Designing a Minibinder for a Microcoleus Cysteine Dioxygenase

A protein surface that mixes nonpolar side chains with polar and charged groups makes competing demands on a binder, which must shield the former from water without depriving the latter of partners. The site considered here, formed by strands, loops and a helical stretch of a cysteine dioxygenase from an unclassified Microcoleus, was such a surface. All structures and binding effects described below were computed, and none was measured.

Target sequence: MHNPDLNSFLMKLKKCLVLNDYLDVMKNTSFSDINFGSYIHFQKNGYTRNSIIRTNEFELILICWMNDQQSAIHDHGDSECIMVCLNGKLSENRYIFSNNQKAEAINVDALVKIFSKTLAQFDISHINNKLGIHEIININSDYSISLHLYIPYMDTSVSYKPVLNFFE

Starting minibinder, 65 residues: SKKKKFKKLMKKYNLSPEDLKGGMFIHFPESDEDDDKVQVLINTENLSGETLKKIIDILAELFPQ

Predicted complex (target, then binder):
């Protein structure tokens, strides 16, 4: 095994049975000891998603963010998402759907921001569609890198783009 | 398509994309045949009452029912 610390971490994930097992592994791993270098890739036209492993039970990806890059507001389908900031600094803006009488009258969803949280190195965040939807923004002056665990792997998700994106 | 009609309605109601910053988000399906599956989110905290009224009128024309 040419990457024993990564392989050991992956084996711990493969032994998990329930959400709390995955949360415990992610919280108790010393990520500074793991070399993710072979999965690191940056590009100017948007953040990258770099698959480390996909099983029938979960998917693990590395996301690399250059300065000013961010995700759209998106959901997670039927999956749990546990994310860890490995390098740099990220902002998570989390939203829930609210009952808005005017929006319900025209069959659209209204959002309420429930928090904006800074994720520094090794901070963890957990989301699923019951907890809300979110966007992730690189707020570091340079790059950021995050690790994302989906349980199960994510077949579908809905991304919502700002209206401005359709007028360029 | 719904995307094209939305853009025309923005002009009709004198509504700029900047008026919607942080307040309106759209998922357009990949196929125009799925126009009934357009999903719209609004964040009323970032919209003026005047802008919200225009959005409601635009969406009523975009999704007549």
């Amino acid at each position: 095994m040419h990457n024993p610390d990564l392989n050991s971490f992956l084996m711990k994930l493969k032994k998990c049975l329930v959400l709390n097992d995955y949360l415990d592994v992610m919280k108790n791993t010393s990520f500074s000891d793991i070399n993710f270098g072979s999965y690191i890739h940056f590009q100017k036209n948007g953040y990258t998603r770099n698959s480390i492993i996909r099983t029938n039970e979960f998917e693990l990806i590395l996301i690399c963010w250059m300065n000013d890059q961010q995700s759209a507001i998106h959901d997670h389908g039927d999956s749990e998402c546990i994310m860890v900031c490995l390098n740099g600094k990220l902002s998570e803006n989390r939203y829930i759907f609210s009952n808005n009488q005017k929006a319900e009258a025209i069959n659209v969803d209204a959002l309420v921001k429930i928090f904006s949280k800074t994720l520094a190195q090794f901070d963890i965040s957990h989301i699923n569609n019951k907890l809300g939807i979110h966007e992730i923004i690189n707020i570091n002056s340079d790059y950021s890198i995050s690790l994302h665990l989906y349980i199960p792997y994510m077949d579908t998700s809905v991304s919502y783009k700002p209206v401005l994106n359709f007028f360029e | 398509s719904k995307k094209k009609k939305f853009k025309k309605l923005m002009k009709k109601y004198n509504l700029s994309p900047e008026d919607l910053k942080g307040g309106m988000f759209i998922h357009f399906p990949e196929s125009d045949e799925d126009d009934d599956k357009v999903q719209v989110l609004i964040n009323t905290e970032n919209l003026s009452g005047e802008t919200l009224k225009k959005i409601i009128d635009i969406l009523a024309e975009l999704f007549p029912q």

The starting design could not be placed on the target with confidence, so its residues had no reliable contacts. Each variant was made from, and compared with, the best design up to that point, called the current lead. Mutations always refer to the binder.

The first variant combined Leu41Gly and Ile42Met, in the binder's second strand, with Thr44Ser in the following loop. It came out behind in the prediction, and its position on the target remained uncertain. Glycine lacks a side chain and tends to destabilize strands, which may have contributed, but the three mutations could not be judged separately.

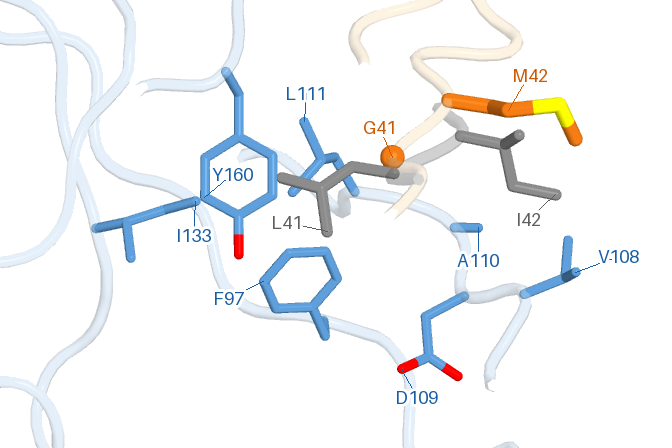
Ile42Met and Leu41Gly near target Phe97, Val108, Asp109, Leu111 and Tyr160, with old side chains in gray, new ones in orange and target residues in blue, as in all the close-ups. Each close-up shows one of several predicted models, with close polar atoms joined by dashes; some don't hold up in repeat predictions, and the text doesn't count them.

Leu41Glu placed a negative charge in the second strand, where the leucine had no established partner. This mutation was predicted to diminish binding, and no dependable pose emerged. Because it was made alone, it suggested that position 41 suited a hydrocarbon side chain better than a carboxylate, which is costly to remove from water.

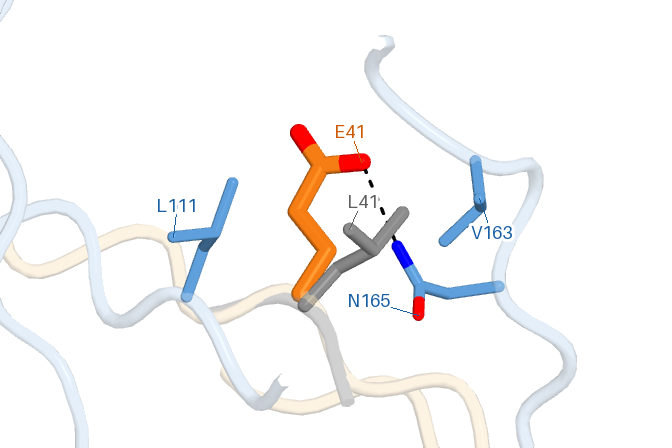
Leu41Glu with target Leu111, Val163 and Asn165, the old binder overlaid on the new pose.

The next variant paired Lys3Ala in the first helix with Phe25Lys in the first strand, neither position having known contacts. Predicted binding was reduced. The complex was again poorly defined, so the loss of an aromatic surface at position 25 was only one possible cause.

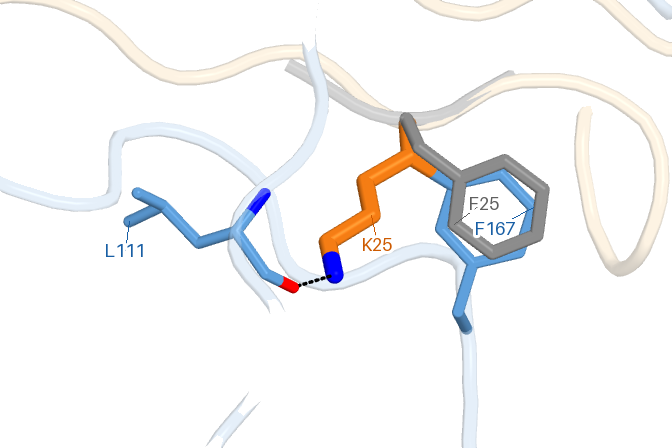
Phe25Lys with target Leu111 and Phe167, the old binder overlaid on the new pose.

Lys7Ser, in the first helix, was then combined with Leu41Met, still on the starting design. The variant was predicted to bind more weakly and found no settled position. Methionine preserves nonpolar character but is more flexible than leucine, and serine favors helices less than lysine does. Either could have mattered.

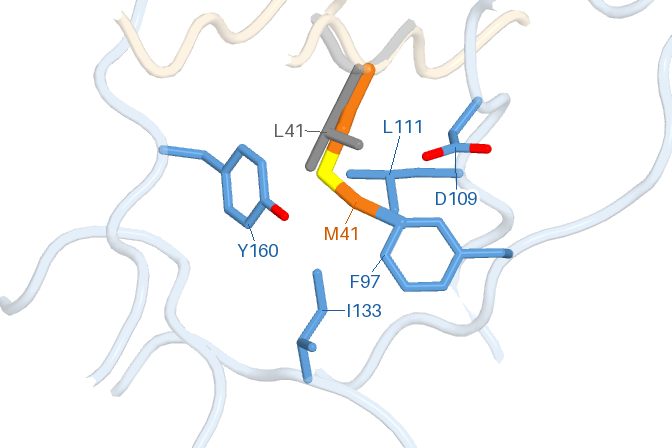
Leu41Met with target Phe97, Asp109, Leu111, Ile133 and Tyr160.

Ile26Thr exchanged a first-strand residue of unknown contacts for a smaller, more polar one with the same branching at the beta carbon. Predicted binding was essentially unchanged, and the mutation was not kept. With neither design reliably docked, the comparison said little about what this position could contribute to an interface.

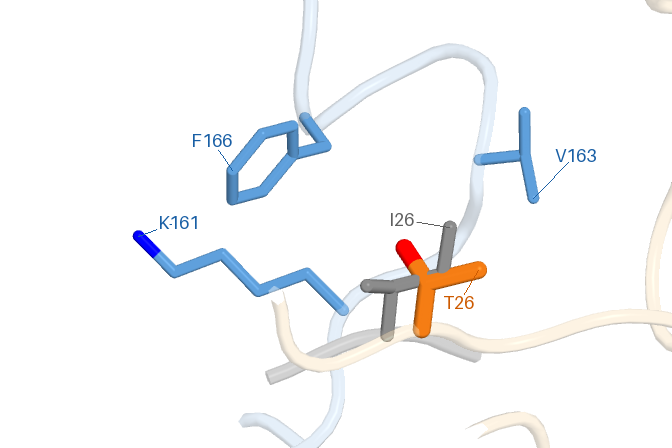
Ile26Thr with target Lys161, Val163 and Phe166.

Leu41Arg and Ile56Trp introduced large side chains into the second strand and second helix, again at positions without established contacts. This pair came out behind in the prediction, with the binding mode still unresolved. The charge of arginine or the bulk of tryptophan may have been hard to accommodate. The starting design remained the current lead.

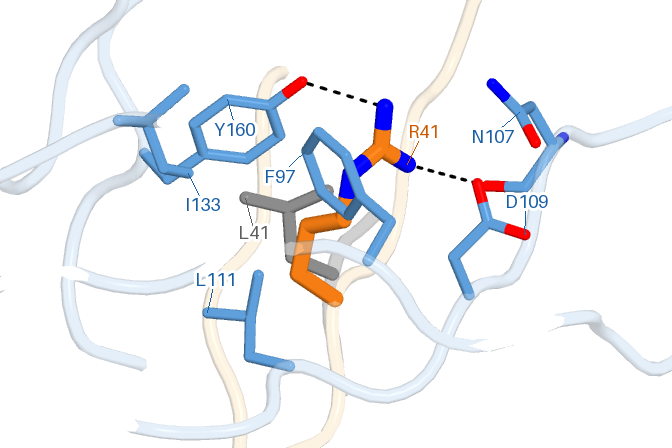
Leu41Arg with target Phe97, Asn107, Asp109, Leu111, Ile133 and Tyr160.

Ile42Leu replaced a second-strand residue, as yet without a known partner, by its isomer. The mutation was predicted to boost binding, and the variant became the current lead. A credible complex now appeared, in which Leu42 lay against target Val108 and formed backbone-to-backbone hydrogen bonds with Asp109 and Leu111, as paired strands do in a sheet. Moving the side-chain branch away from the backbone may have allowed a better fit beside Val108. The earlier methionine at this position had been accompanied by two other mutations, so its own suitability remained unknown.

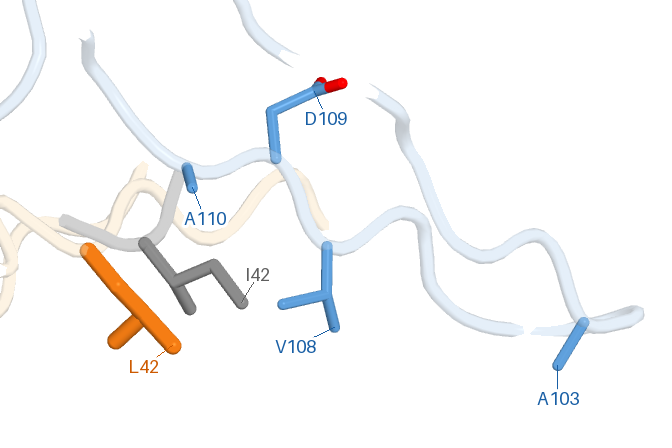
Ile42Leu with target Ala103, Val108, Asp109 and Ala110.

Phe25Tyr, Val38Thr and Gln39Lys were next introduced together. In the current lead, Phe25 rested among target Ile73, Tyr160, Lys161 and Pro162. The loop residue Val38 made backbone hydrogen bonds with the backbones of Ala105 and Asn107, while Gln39, in the second strand, only grazed Asn107 and Tyr160. The variant was predicted to bind much more tightly, and all three mutations were carried forward.

Tyr25 kept the same neighbors as the phenylalanine, and the backbone of Thr38 bonded to Asn107 but no longer to Ala105. Lys39 formed a salt bridge with target Asp109 and lay along Tyr160, a natural arrangement for a hydrocarbon chain ending in a positive charge. Elsewhere, binder Lys37 let go of target Ala103, Glu104 and Ala105. Binder Lys7 gained contact with target Phe166, including a hydrogen bond to its backbone, and binder Pro17 met target Phe167. The salt bridge was a plausible source of the gain, but no mutation was tested alone, and the interface had shifted in several places.

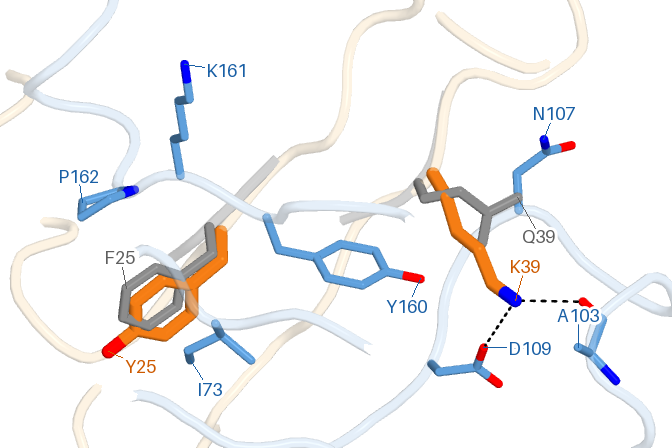
Phe25Tyr and Gln39Lys with target Ile73, Asn107, Asp109, Tyr160, Lys161 and Pro162.

Ile26Thr was now tested in this new background, where Ile26 touched target Val163 and paired its backbone with that of Lys161. Predicted binding was sharply reduced, and the mutation was rejected. Thr26 retained the backbone bond but contacted Phe166 in place of Val163. Binder Met24 lost its backbone hydrogen bond with target Val163, although binder Tyr25 gained contact with target Leu111. Isoleucine probably supplied the nonpolar bulk that held this strand against Val163. The same mutation may have seemed harmless earlier because there had been no well-formed interface to disturb.

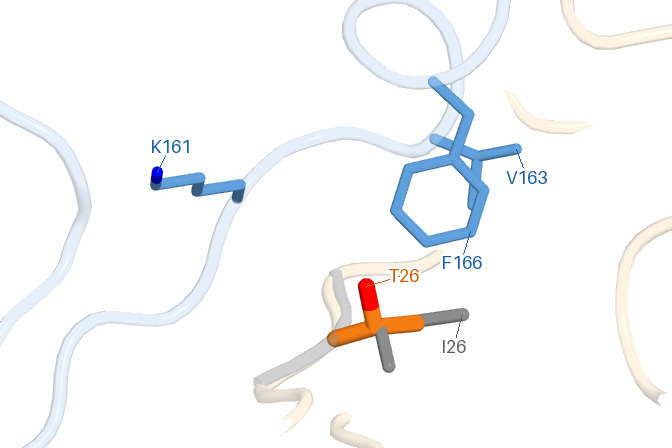
Ile26Thr with target Lys161, Val163 and Phe166.

Ile26Leu and Leu41His altered both strands at once. Ile26 had the contacts with Lys161 and Val163 just described, and Leu41 nestled among target Phe97, Leu111 and Tyr160. The variant came out far behind in the prediction and could no longer be docked reliably. A polar imidazole was probably a poor match for those largely hydrophobic neighbors, consistent with the earlier results for glutamate and arginine. The altered shape at position 26 may also have contributed.

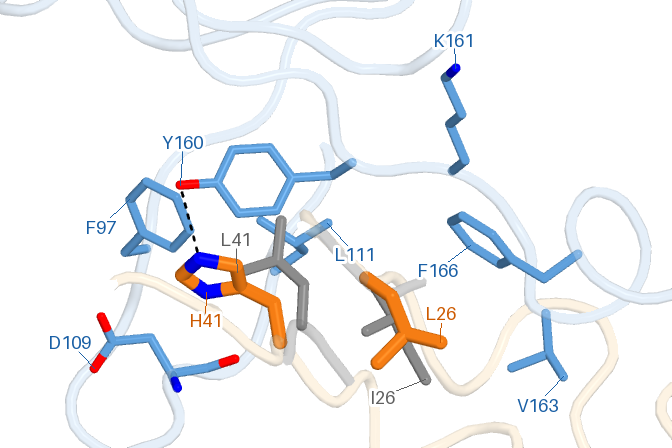
Leu41His and Ile26Leu with target Phe97, Asp109, Leu111, Tyr160, Lys161, Val163 and Phe166.

Glu18Lys and Glu45Lys reversed two charges in the binder's loops. Glu18 had only brushed target Leu164, and Glu45 had no persistent partner on the target. Predicted binding was improved, making this variant the current lead. Neither lysine made a lasting contact with the target. Binder Tyr25 gained contact with target Leu111, but it had also done so in the unfavorable Ile26Thr variant, so the contacts did not explain the result. A longer-range electrostatic effect was possible.

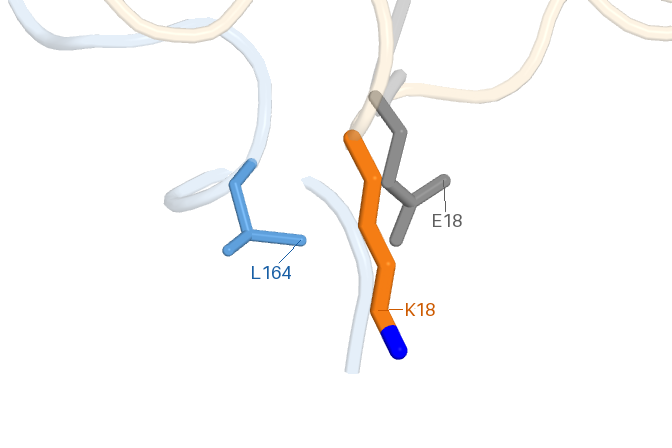
Glu18Lys with target Leu164.

Ile55Val removed one carbon from a second-helix residue that did not engage the target. The prediction showed no appreciable change in binding, and the current lead was retained. Val55 also stayed clear of the target. Binder Leu41 lost a contact with target Asp109 that was present in the current lead, apparently at little cost.

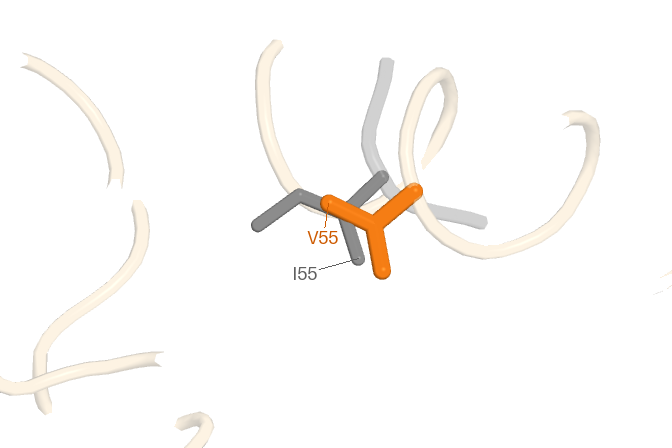
Ile55Val, with no target residue near enough to be drawn.

Asp57Asn neutralized a charge in the same helix, at another position without a steady target contact. The variant came out level in the prediction and was set aside. Asn57 found no partner either, so removing this particular negative charge seemed to offer nothing.

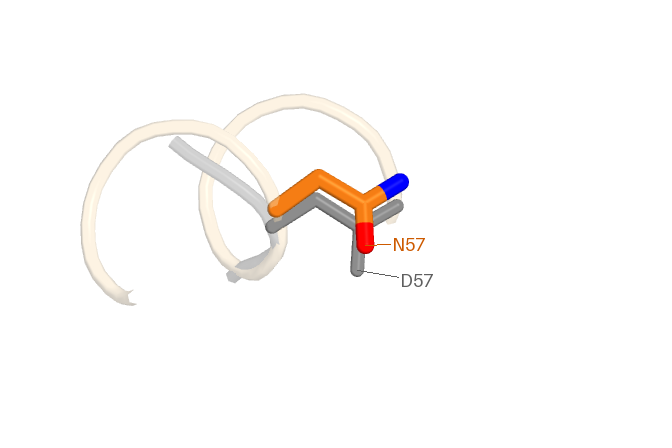
Asp57Asn, shown without target residues because none lies close by.

The next variant combined the loop mutations Pro17Gln and Leu20Glu with Leu41Met. Pro17 had rested on target Leu164 and Phe167, Leu20 on Val163, and Leu41 on Phe97, Asp109, Leu111 and Tyr160. Together the mutations were predicted to diminish binding greatly, and the defined pose was lost. Putting polar and charged side chains against the target's hydrophobic helical stretch was a likely cause, as was giving up the rigidity of proline. Methionine at position 41 had now appeared in two unfavorable variants, though never alone.

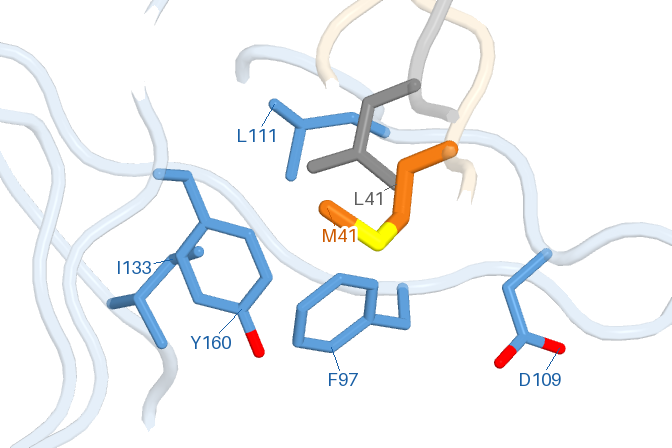
Leu41Met with target Phe97, Asp109, Leu111, Ile133 and Tyr160.

Asp32Glu lengthened an acidic loop side chain that had no regular contact with the target. Predicted binding was about the same, and the aspartate was kept. Glu32 likewise made no stable contact, as might be expected of a conservative change outside the interface.

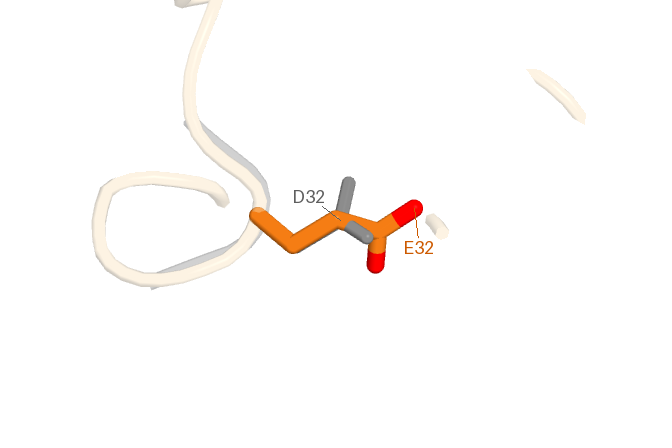
Asp32Glu, with no target residue within drawing range.

Ser1Met, at the amino terminus, was paired with Ile55Val. Neither original residue touched the target consistently. The variant was predicted to bind about as well as the current lead and did not replace it. Both new side chains stayed out of the interface, and the contact between binder Leu41 and target Asp109 again disappeared without evident effect.

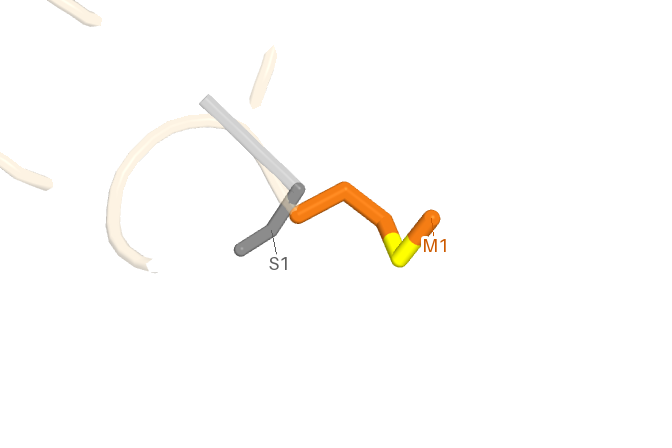
Ser1Met, with no target residue close enough to show.

Asp19Glu changed a loop residue that had no lasting target contact of its own, although its neighbor Leu20 did. Predicted binding was effectively unchanged, and the mutation was not adopted. Glu19 preserved the charge and gained no partner. Binder Leu41 once more lost touch with target Asp109, suggesting that this contact was marginal.

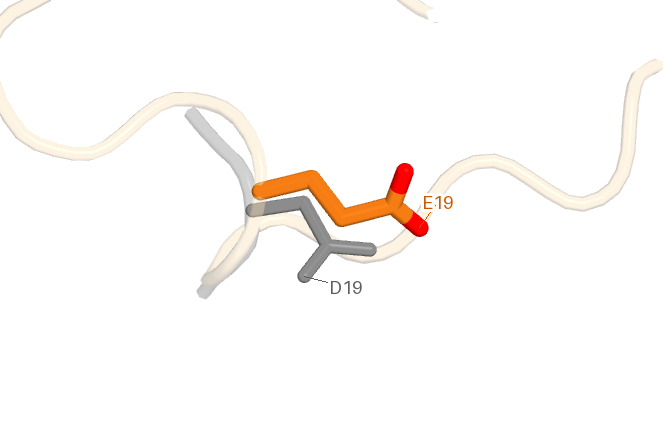
Asp19Glu, with no nearby target residue to draw.

The best design overall therefore carried Glu18Lys, Phe25Tyr, Val38Thr, Gln39Lys, Ile42Leu and Glu45Lys. It had a confidently modelled interface and was predicted to bind far more tightly than the starting design.

Final sequence: SKKKKFKKLMKKYNLSPKDLKGGMYIHFPESDEDDDKTKVLLNTKNLSGETLKKIIDILAELFPQ

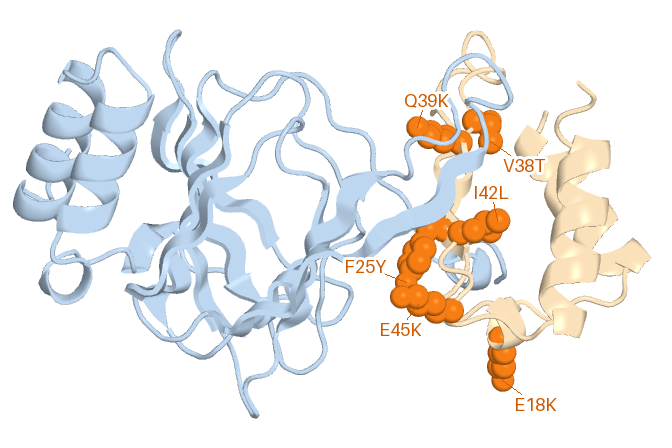
The complete final complex, with the target in pale blue, the binder in pale orange and side chains that differ from the start as orange spheres.

For this target, the predictions favored a binder that paired two strands with the target's backbone and covered the adjoining nonpolar surfaces. In the second strand, binder Val40 and Leu42 together hydrogen-bonded to target Asn107, Asp109 and Leu111. Leucine was preferred to isoleucine at position 42, and leucine at 41 fitted among target Phe97, Leu111 and Tyr160. The best design also placed a long, positive side chain, Lys39, opposite target Asp109. In the first strand, it used an aromatic residue at 25 against target Ile73, Leu111 and Tyr160 through Pro162, and a branched hydrophobic residue at 26 against Val163, with its backbone bonded to Lys161.

Around these strands, binder Phe6, Lys7, Met10, Pro17, Leu20, Met24 and Phe28 presented largely nonpolar surfaces to target Val163, Leu164, Phe166 and Phe167, while binder Leu59 and Phe63 covered target Val108. Lysines at 18 and 45 were favored as a pair, and the substitutions tried at 1, 19, 32, 55 and 57 made little difference. The predictions argued most directly against threonine at 26 in a formed interface and glutamate at 41. Evidence from combined mutations also cautioned against other replacements of Leu41, and against polar or charged side chains at 17 and 20, where the binder met the target's hydrophobic helical stretch.